# Side-Chain Substitutions in a Nanobody Directed at a Streptomyces SH3 Domain-Containing Protein

The target is an SH3 domain-containing protein from Streptomyces.

Target sequence: MACLALTVTATSTASAENVQAGVWQKDGHDFTIRAAASTSASKIATVKDPKTEVPCGASRCTRNNNGGKYTCWSGGPTDNDWLKVRWAGKTGWVAALCVDVGRL

Starting nanobody, numbered sequentially along the chain: EVQLVESGGGVVQPGGSLRLSCAASGFTVSTVRMYWYRQAAGIERELIAAIFRDGRTFYVDSVKGRFTISRDNSENTMYLQMNSLRAEDTGLYYCATDGLEDSPYYLYYWGQGTLVTVSS

The predicted pose of the binder on its target:
């Protein structure tokens, strides 16, 4: 089952339970979590396990639309938007087109 | 608000052609990045083509040279022209978009899919 879409429906209640968004490998490709939204930023981690899910820390992933340009893999898509994620207690950034995004 | 409606799927013989449509409402197709995905039985959805705001396109190797993504702003519709169809192209075809132009948040929207069957 492809988890490529996240439609987050938040029901306002007294205690808002957040369904977390997260990212994982797109089509089995490794992806890198970086300290800032740029390919020149320090690598925090490289996710190589297709079963690893990395939370965004919220019901939607925060998006930087003006980050550094990336190309996901040789012959892969190119853009400059980045998603904020949480990894081992740290805030990191992943290239948006290089990951699948969905509900955790 | 945001809606994507695919159409144009059907049954076709190998070597044949189909043109899929993705009618959009709630946003303008030229202002966002848009995608075609497909899902064969028993397999996760896979990205097959994208069209970017600036008109650039991307295709995975399995469809390059056979499929063409395009859009028509006057009809607010994205298209996928599929030529030289093969049995392995059989599946549900979805259009999608992510991150409306001014949104500080990443949110995917999906259509309901249109079925393409390539059989002799």
């Amino acid at each position: 089952m492809a988890c490529l879409a996240l439609t987050v429906t938040a029901t306002s209640t007294a205690s808002a339970e957040n369904v977390q968004a997260g990212v994982w490998q797109k089509d089995g490709h490794d992806f890198t979590i970086r300290a800032a939204a740029s390919t020149s930023a320090s690598k925090i981690a490289t996710v190589k396990d297709p079963k690893t899910e990395v939370p965004c820390g919220a019901s939607r992933c925060t998006r930087n639309n003006n980050g550094g340009k990336y190309t996901c893999w040789s012959g892969g898509p190119t853009d400059n938007d980045w998603l904020k994620v949480r990894w081992a207690g740290k805030t990191g950034w992943v290239a948006a087109l290089c990951v699948d995004v969905g509900r955790l | 608000e945001v809606q994507l409606v695919e159409s144009g799927g059907g049954v076709v013989q190998p070597g044949g052609s189909l043109r899929l449509s993705c009618a959009a409402s709630g946003f303008t197709v030229s202002t966002v990045r848009m995608y075609w995905y497909r899902q064969a039985a028993g397999i996760e959805r896979e990205l097959i083509a994208a069209i970017f705001r600036d008109g650039r396109t991307f295709y995975v190797d399995s469809v390059k040279g056979r499929f063409t993504i395009s859009r028509d702003n006057s009809e607010n519709t994205m298209y996928l022209q599929m030529n030289s169809l093969r049995a392995e192209d059989t599946g549900l075809y979805y259009c999608a978009t992510d991150g409306l132009e001014d949104s500080p948040y990443y949110l995917y929207y999906w259509g309901q899919g249109t079925l393409v069957t390539v059989s002799s």

All structures and outcomes described here are computed predictions, and none has been tested by experiment.

## 1. F58Y

In the starting design, which serves as the template, binder Phe58 in CDR2 lies against target Gly76 and Pro77. If F58Y is engineered into this binder, the target is predicted to hold it about as tightly as before. Tyr58 covers the same loop residues, suggesting that the added hydroxyl is tolerated but contributes little. The template keeps Phe58.

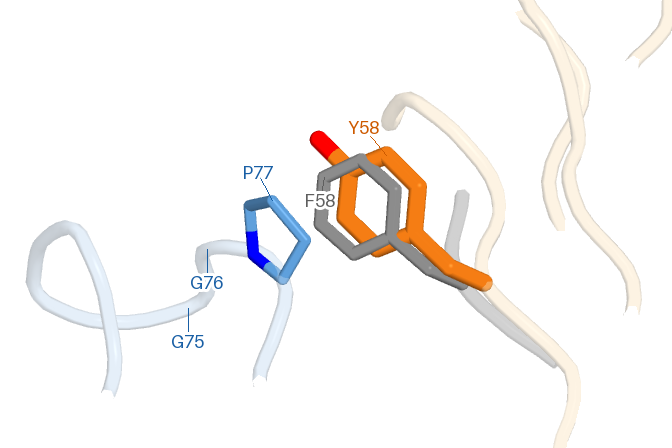
F58Y beside target Gly75, Gly76 and Pro77, with the old side chain in gray, the new one in orange and target residues in blue. Throughout, dashed lines are the polar contacts of just the one model drawn; a bond that most other predictions lack is treated as absent in the text.

## 2. R33V

Binder Arg33 in CDR1 forms salt bridges with target Asp79 and Asp81, touches Leu97 and sits near the like charge of Arg63. R33V greatly weakens predicted binding. The variant cannot be placed reliably on the target, probably because a short, neutral valine cannot pair with either aspartate. Arg33 is retained.

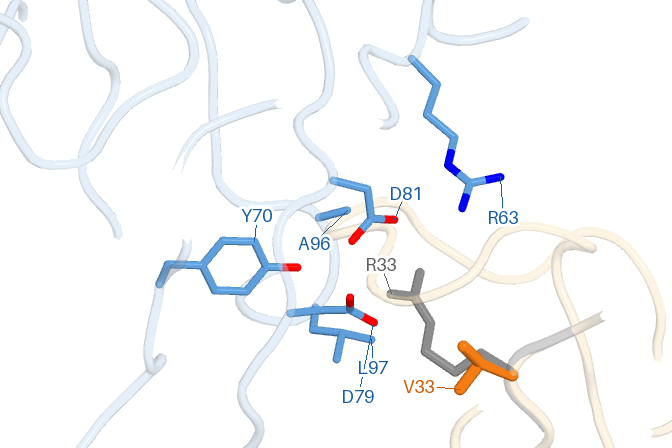
R33V laid onto the template's pose, with target Arg63, Asp79, Asp81 and Leu97.

## 3. R56G

Binder Arg56 in CDR2 donates a hydrogen bond to the backbone of target Thr78. Modelling R56G suggests much poorer binding, and no dependable arrangement of the complex emerges. Glycine has no side chain to supply that bond and may also make CDR2 more flexible. The template is unchanged.

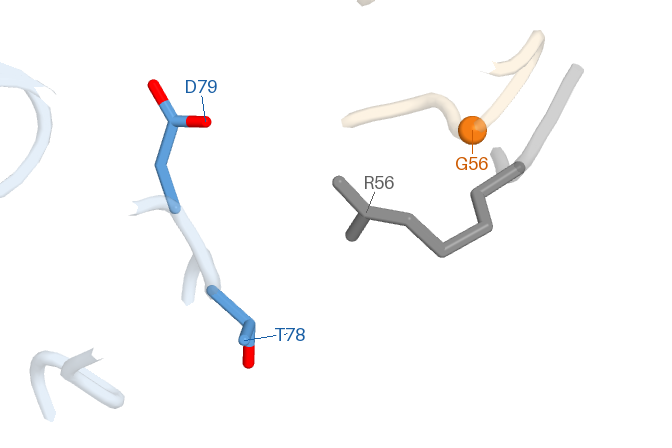
R56G near target Thr78 and Asp79.

## 4. Y106D

Binder Tyr106 in CDR3 shares a backbone-to-backbone hydrogen bond with target Cys61 and nestles among Cys61, Arg63, Leu83, Ala96 and Val101. With Y106D, the nanobody is expected to be about as tight a partner as the template.

The binder shifts, and Asp106 contacts target Arg60 while forming a salt bridge with Arg63. Binder Ser103 gains a backbone hydrogen bond to target Arg60, and binder Tyr108 a hydrogen bond to target Lys26. Binder Pro104 and Tyr105 lose their respective contacts with target Arg63 and Arg60. The new polar interactions appear to offset those lost, and the substitution is not adopted.

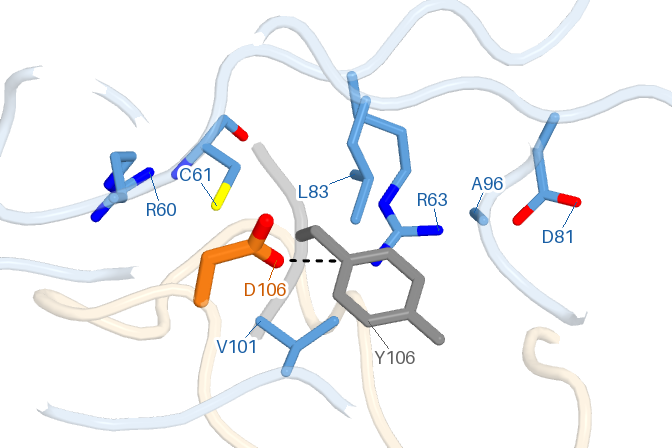
Y106D among target Arg60, Cys61, Arg63, Leu83, Ala96 and Val101.

## 5. Y106R

Y106R replaces the same CDR3 tyrosine, which lies between target Arg63 and the nonpolar Leu83, Ala96 and Val101. The substitution weakens computed binding and leaves the binder's placement uncertain. Arginine gives up the ring, as aspartate does, but probably repels target Arg63 where aspartate can compensate by pairing with it. The template stands.

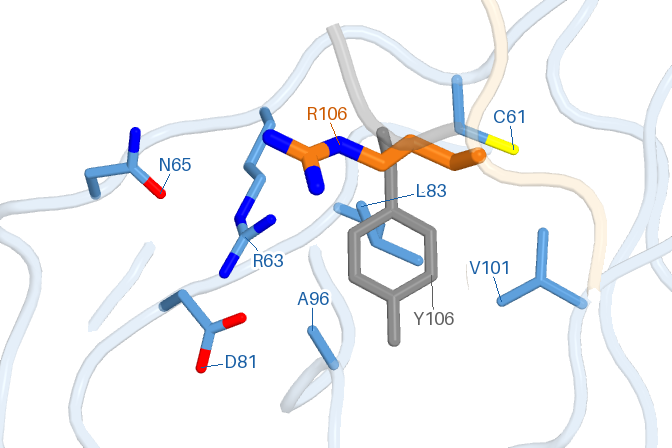
Y106R with target Cys61, Arg63, Leu83, Ala96 and Val101.

## 6. Y105R

Binder Tyr105 in CDR3 rests against target Arg60. The calculation for Y105R points to poorer binding, with no well-defined complex. An aromatic ring can lie favorably along an arginine, whereas a second positive charge is likely to be repelled. Tyr105 stays.

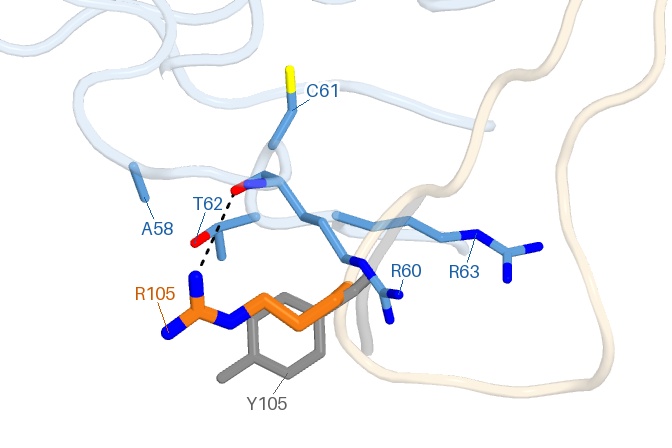
Y105R near target Arg60, Cys61, Thr62 and Arg63.

## 7. F58N

F58N puts a small amide in place of the CDR2 ring that covers target Gly76 and Pro77. The target is predicted to find this variant a far looser partner. Its contacts cannot be assigned with confidence, but since tyrosine is tolerated here, the glycine-proline surface seems to need a broad, flat side chain. The substitution is set aside.

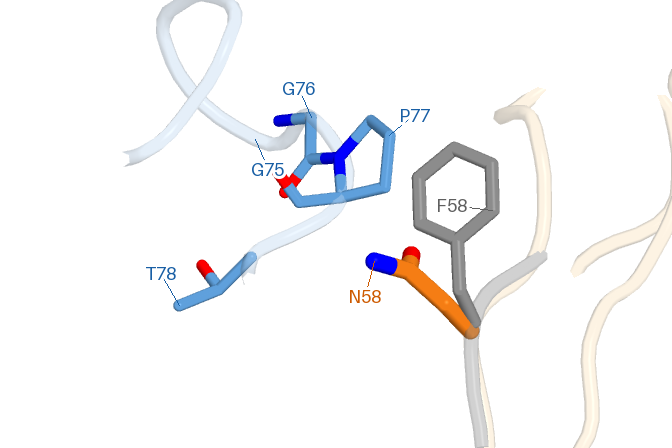
F58N superposed on the template's pose, beside target Gly75 through Thr78.

## 8. P104D

Binder Pro104 in CDR3 makes a main-chain hydrogen bond with the backbone of target Arg63. P104D leaves predicted binding essentially unchanged. Asp104 only grazes target Cys61 and Thr62, and the hydrogen bond is gone. The contacts do not explain why this costs so little. Pro104 remains in the template.

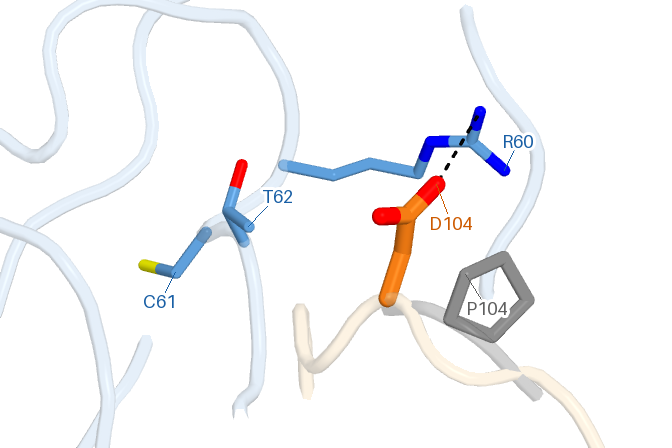
P104D with the template laid onto the variant's pose, near target Arg60, Cys61 and Thr62.

## 9. L107E

Binder Leu107 in CDR3 leans on target Arg60. Modelling L107E suggests much better binding. Glu107 forms a salt bridge with that arginine, and the pose shifts so that binder Arg33 is no longer close to target Arg63. A complementary charge probably suits this basic loop better than nonpolar contact alone, and reduced repulsion may also help. This variant becomes the template.

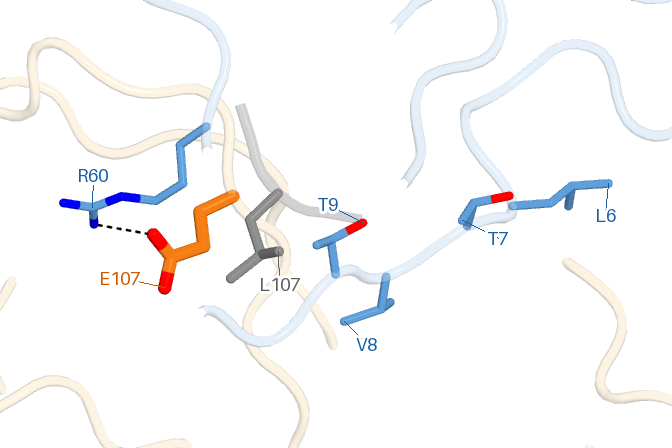
L107E with target Arg60 and the stretch from Leu6 to Thr9.

## 10. Y106F

In the new template, binder Tyr106 keeps its backbone bond with target Cys61 and contacts Arg63, Leu83 and Val101. If Y106F is added, the nanobody is expected to be a far tighter partner.

Phe106 preserves these contacts and also reaches target Ala96 as the pose moves again. Binder Asp98 gains a salt bridge with target Arg63, and the backbone hydrogen bond of binder Ser103 switches from target Arg63 to Asn65. Binder Leu100 loses its backbone bond to target Arg63, which is once more near binder Arg33. Removing the hydroxyl plausibly lets the ring settle into the nonpolar patch, although the surrounding rearrangement may matter as much. Y106F is carried forward with L107E.

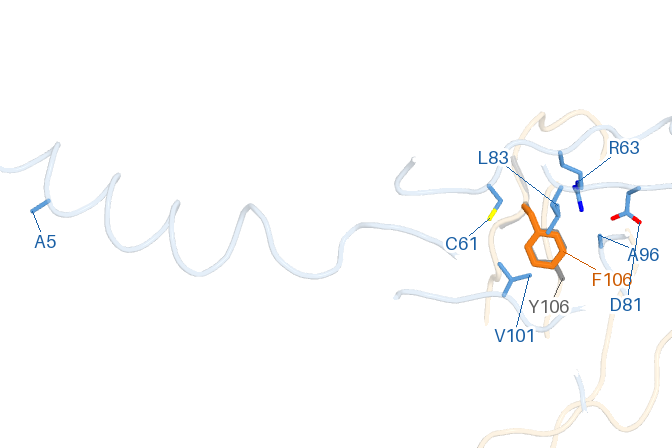
Y106F among target Cys61, Arg63, Leu83, Ala96 and Val101.

## 11. D98Y

Binder Asp98 in CDR3 holds target Arg63 through a salt bridge and a backbone hydrogen bond, while lying near the like-charged target Asp81. D98Y sharply weakens predicted binding, and no trustworthy pose is found. Losing the charge pair and adding a bulky ring probably outweigh any relief of repulsion. Asp98 is kept.

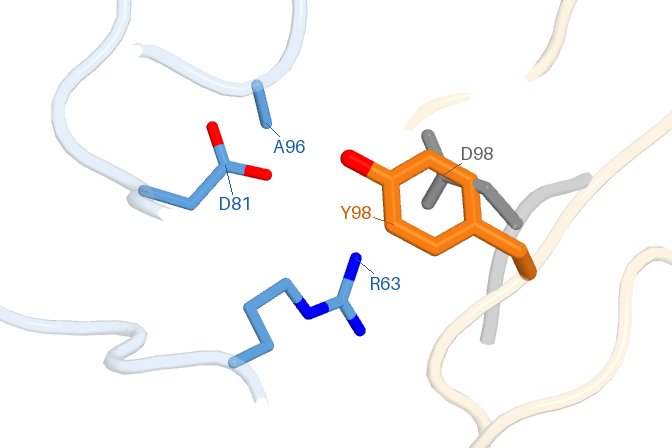
D98Y laid onto the template's pose, with target Arg63, Asp81 and Ala96.

## 12. Y105L

Binder Tyr105 still lies against target Arg60. The prediction for Y105L is poorer binding. Leu105 touches the same arginine, binder Ser103 regains a backbone bond to target Arg63, and binder Tyr108 meets target Val101, but binder Phe106 loses target Ala96. Together with Y105R, this suggests that an aromatic ring is preferred here, perhaps partly because it helps seat its neighbour. The template keeps Tyr105.

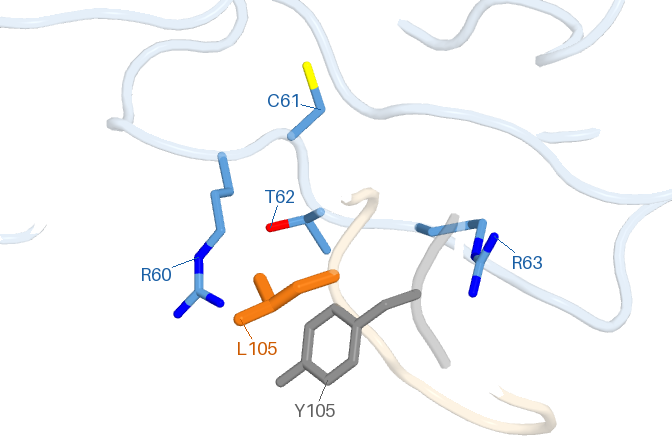
Y105L beside target Arg60 through Arg63.

## 13. R56Y

R56Y places an aromatic ring at the CDR2 position that bonds to the backbone of target Thr78. The target is expected to hold this variant far more loosely, and the binding geometry is unresolved. Tyrosine can donate a hydrogen bond, but it apparently cannot replace arginine's flexible reach or its positive charge near target Asp79. The substitution is dropped.

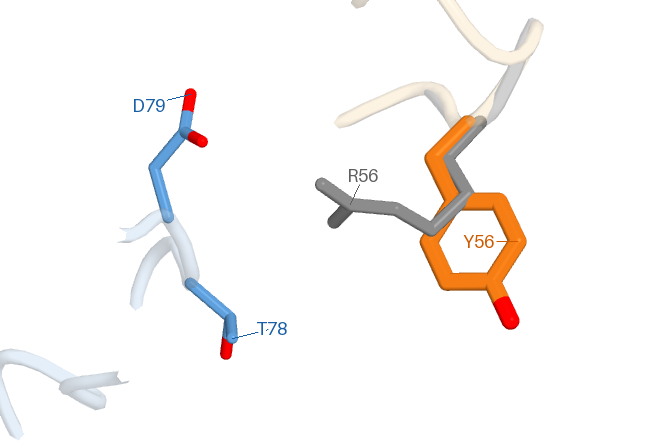
R56Y superposed on the template's pose, near target Thr78 and Asp79.

## 14. R33V

R33V is now made in the template carrying L107E and Y106F, where binder Arg33 still pairs with target Asp79 and Asp81 and touches Leu97. It again greatly weakens computed binding and yields no reliable complex. The altered CDR3 seems unable to compensate for the two missing salt bridges, so Arg33 stays.

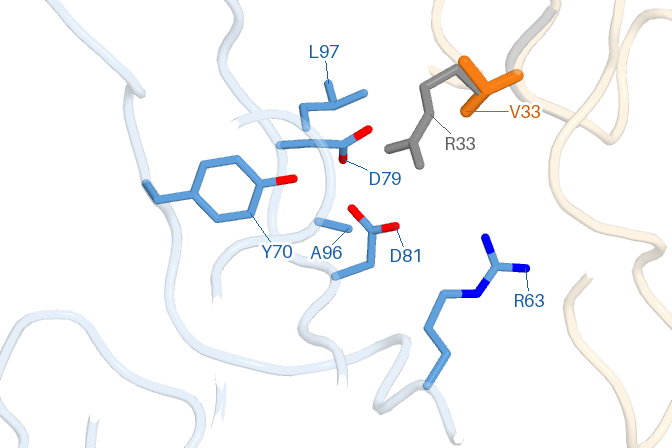
R33V laid onto the current template's pose, with target Arg63, Asp79, Asp81 and Leu97.

## 15. P104Q

Binder Pro104 retains its main-chain bond with target Arg63 in this template. Modelling P104Q suggests poorer binding. Gln104 keeps the bond, and binder Tyr37, Arg56 and Tyr108 gain contacts with target Lys26, Asp79 and Val101, respectively. Only the backbone bond from binder Ser103 to target Asn65 is lost, so the contacts do not readily account for the decline. The template is unchanged.

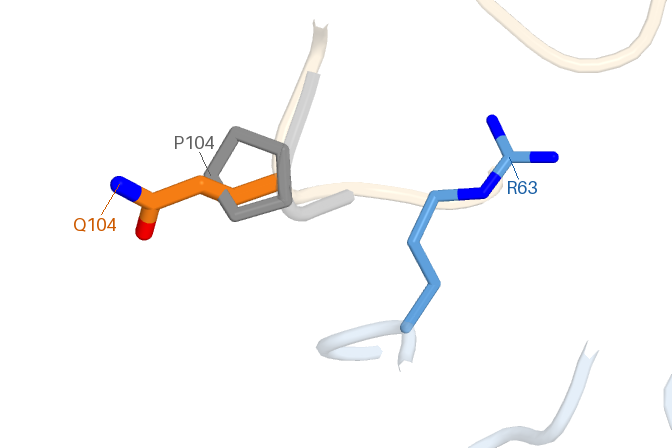
P104Q beside target Arg63.

## 16. R56S

R56S substitutes a short polar side chain for the CDR2 arginine that reaches the backbone of target Thr78. The resulting nanobody is predicted to be a much looser partner.

Ser56 makes no lasting contact with the target. Binder Tyr35, Phe52 and Phe58 come away from target Leu97, Asp79 and Pro77, respectively, while binder Arg53, Leu100 and Glu101 gain hydrogen bonds to target Asn80, Arg63 and Asn65. Read alongside the glycine and tyrosine variants, this suggests that Arg56 anchors the neighbouring binder surface against the target. It is retained.

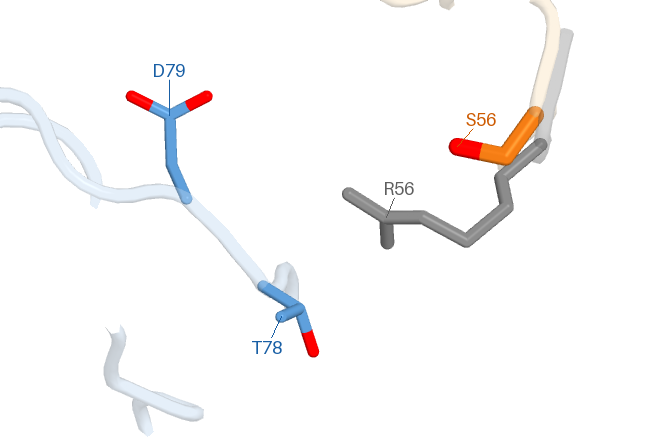
R56S near target Thr78 and Asp79.

## 17. R53K

Binder Arg53 in CDR2 forms a salt bridge with target Asp79. R53K leaves predicted binding about the same, although Lys53 has no persistent contact with the target. The bridge may be dispensable because binder Arg33 already pairs with that aspartate. The template keeps Arg53.

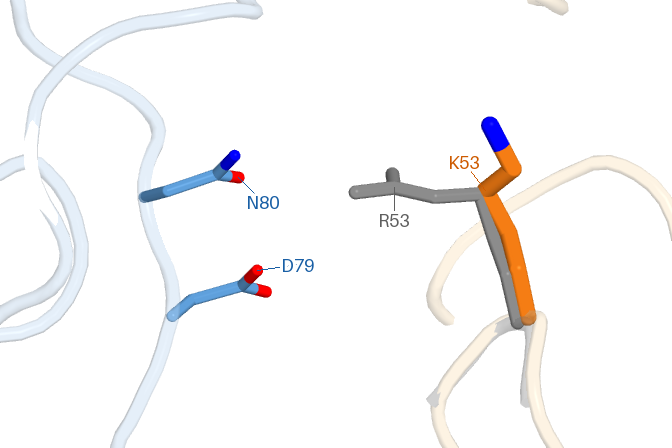
R53K near target Asp79 and Asn80.

## What the target asks of a binder

The best design of the series carries Y106F and L107E. It is predicted to bind far better than the starting nanobody, and its interface is modelled with confidence.

Final sequence: EVQLVESGGGVVQPGGSLRLSCAASGFTVSTVRMYWYRQAAGIERELIAAIFRDGRTFYVDSVKGRFTISRDNSENTMYLQMNSLRAEDTGLYYCATDGLEDSPYFEYYWGQGTLVTVSS

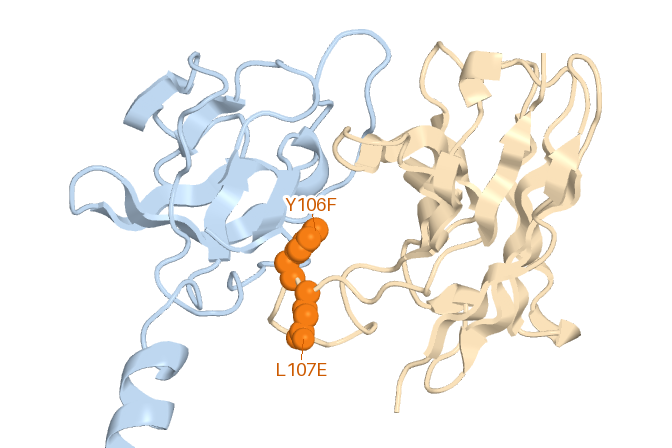
The whole final complex, with the target in pale blue, the binder in pale orange and the Y106F and L107E side chains as orange spheres.

In CDR3, the predictions favor acidic side chains opposite the target's arginines: binder Glu107 for target Arg60, and binder Asp98 for target Arg63. They also favor an aromatic Tyr105 against target Arg60, and a phenylalanine at binder position 106 for the nonpolar patch of target Leu83, Ala96 and Val101. Backbone hydrogen bonds from binder Ser103, Pro104 and Phe106 accompany these contacts.

In CDR1 and CDR2, the preferred charge is reversed. Binder position 33 calls for an arginine to pair with target Asp79 and Asp81, and position 56 for another to reach the backbone of target Thr78. Binder position 58 accepts phenylalanine or tyrosine over target Gly76 and Pro77, and position 53 tolerates lysine. Binder Tyr35 and Phe52 cover target Leu97, though no variant tests them.

The predictions argue against replacing binder Arg33 or Arg56, putting a bulky neutral residue at 98, removing the ring at 58 or 105, introducing glutamine at 104, or placing positive charge at 105 or 106. They also show that additional contacts need not mean tighter modelled binding: what they favor is complementary charge on each side of the site, with aromatic rings fitted to the surfaces nearby.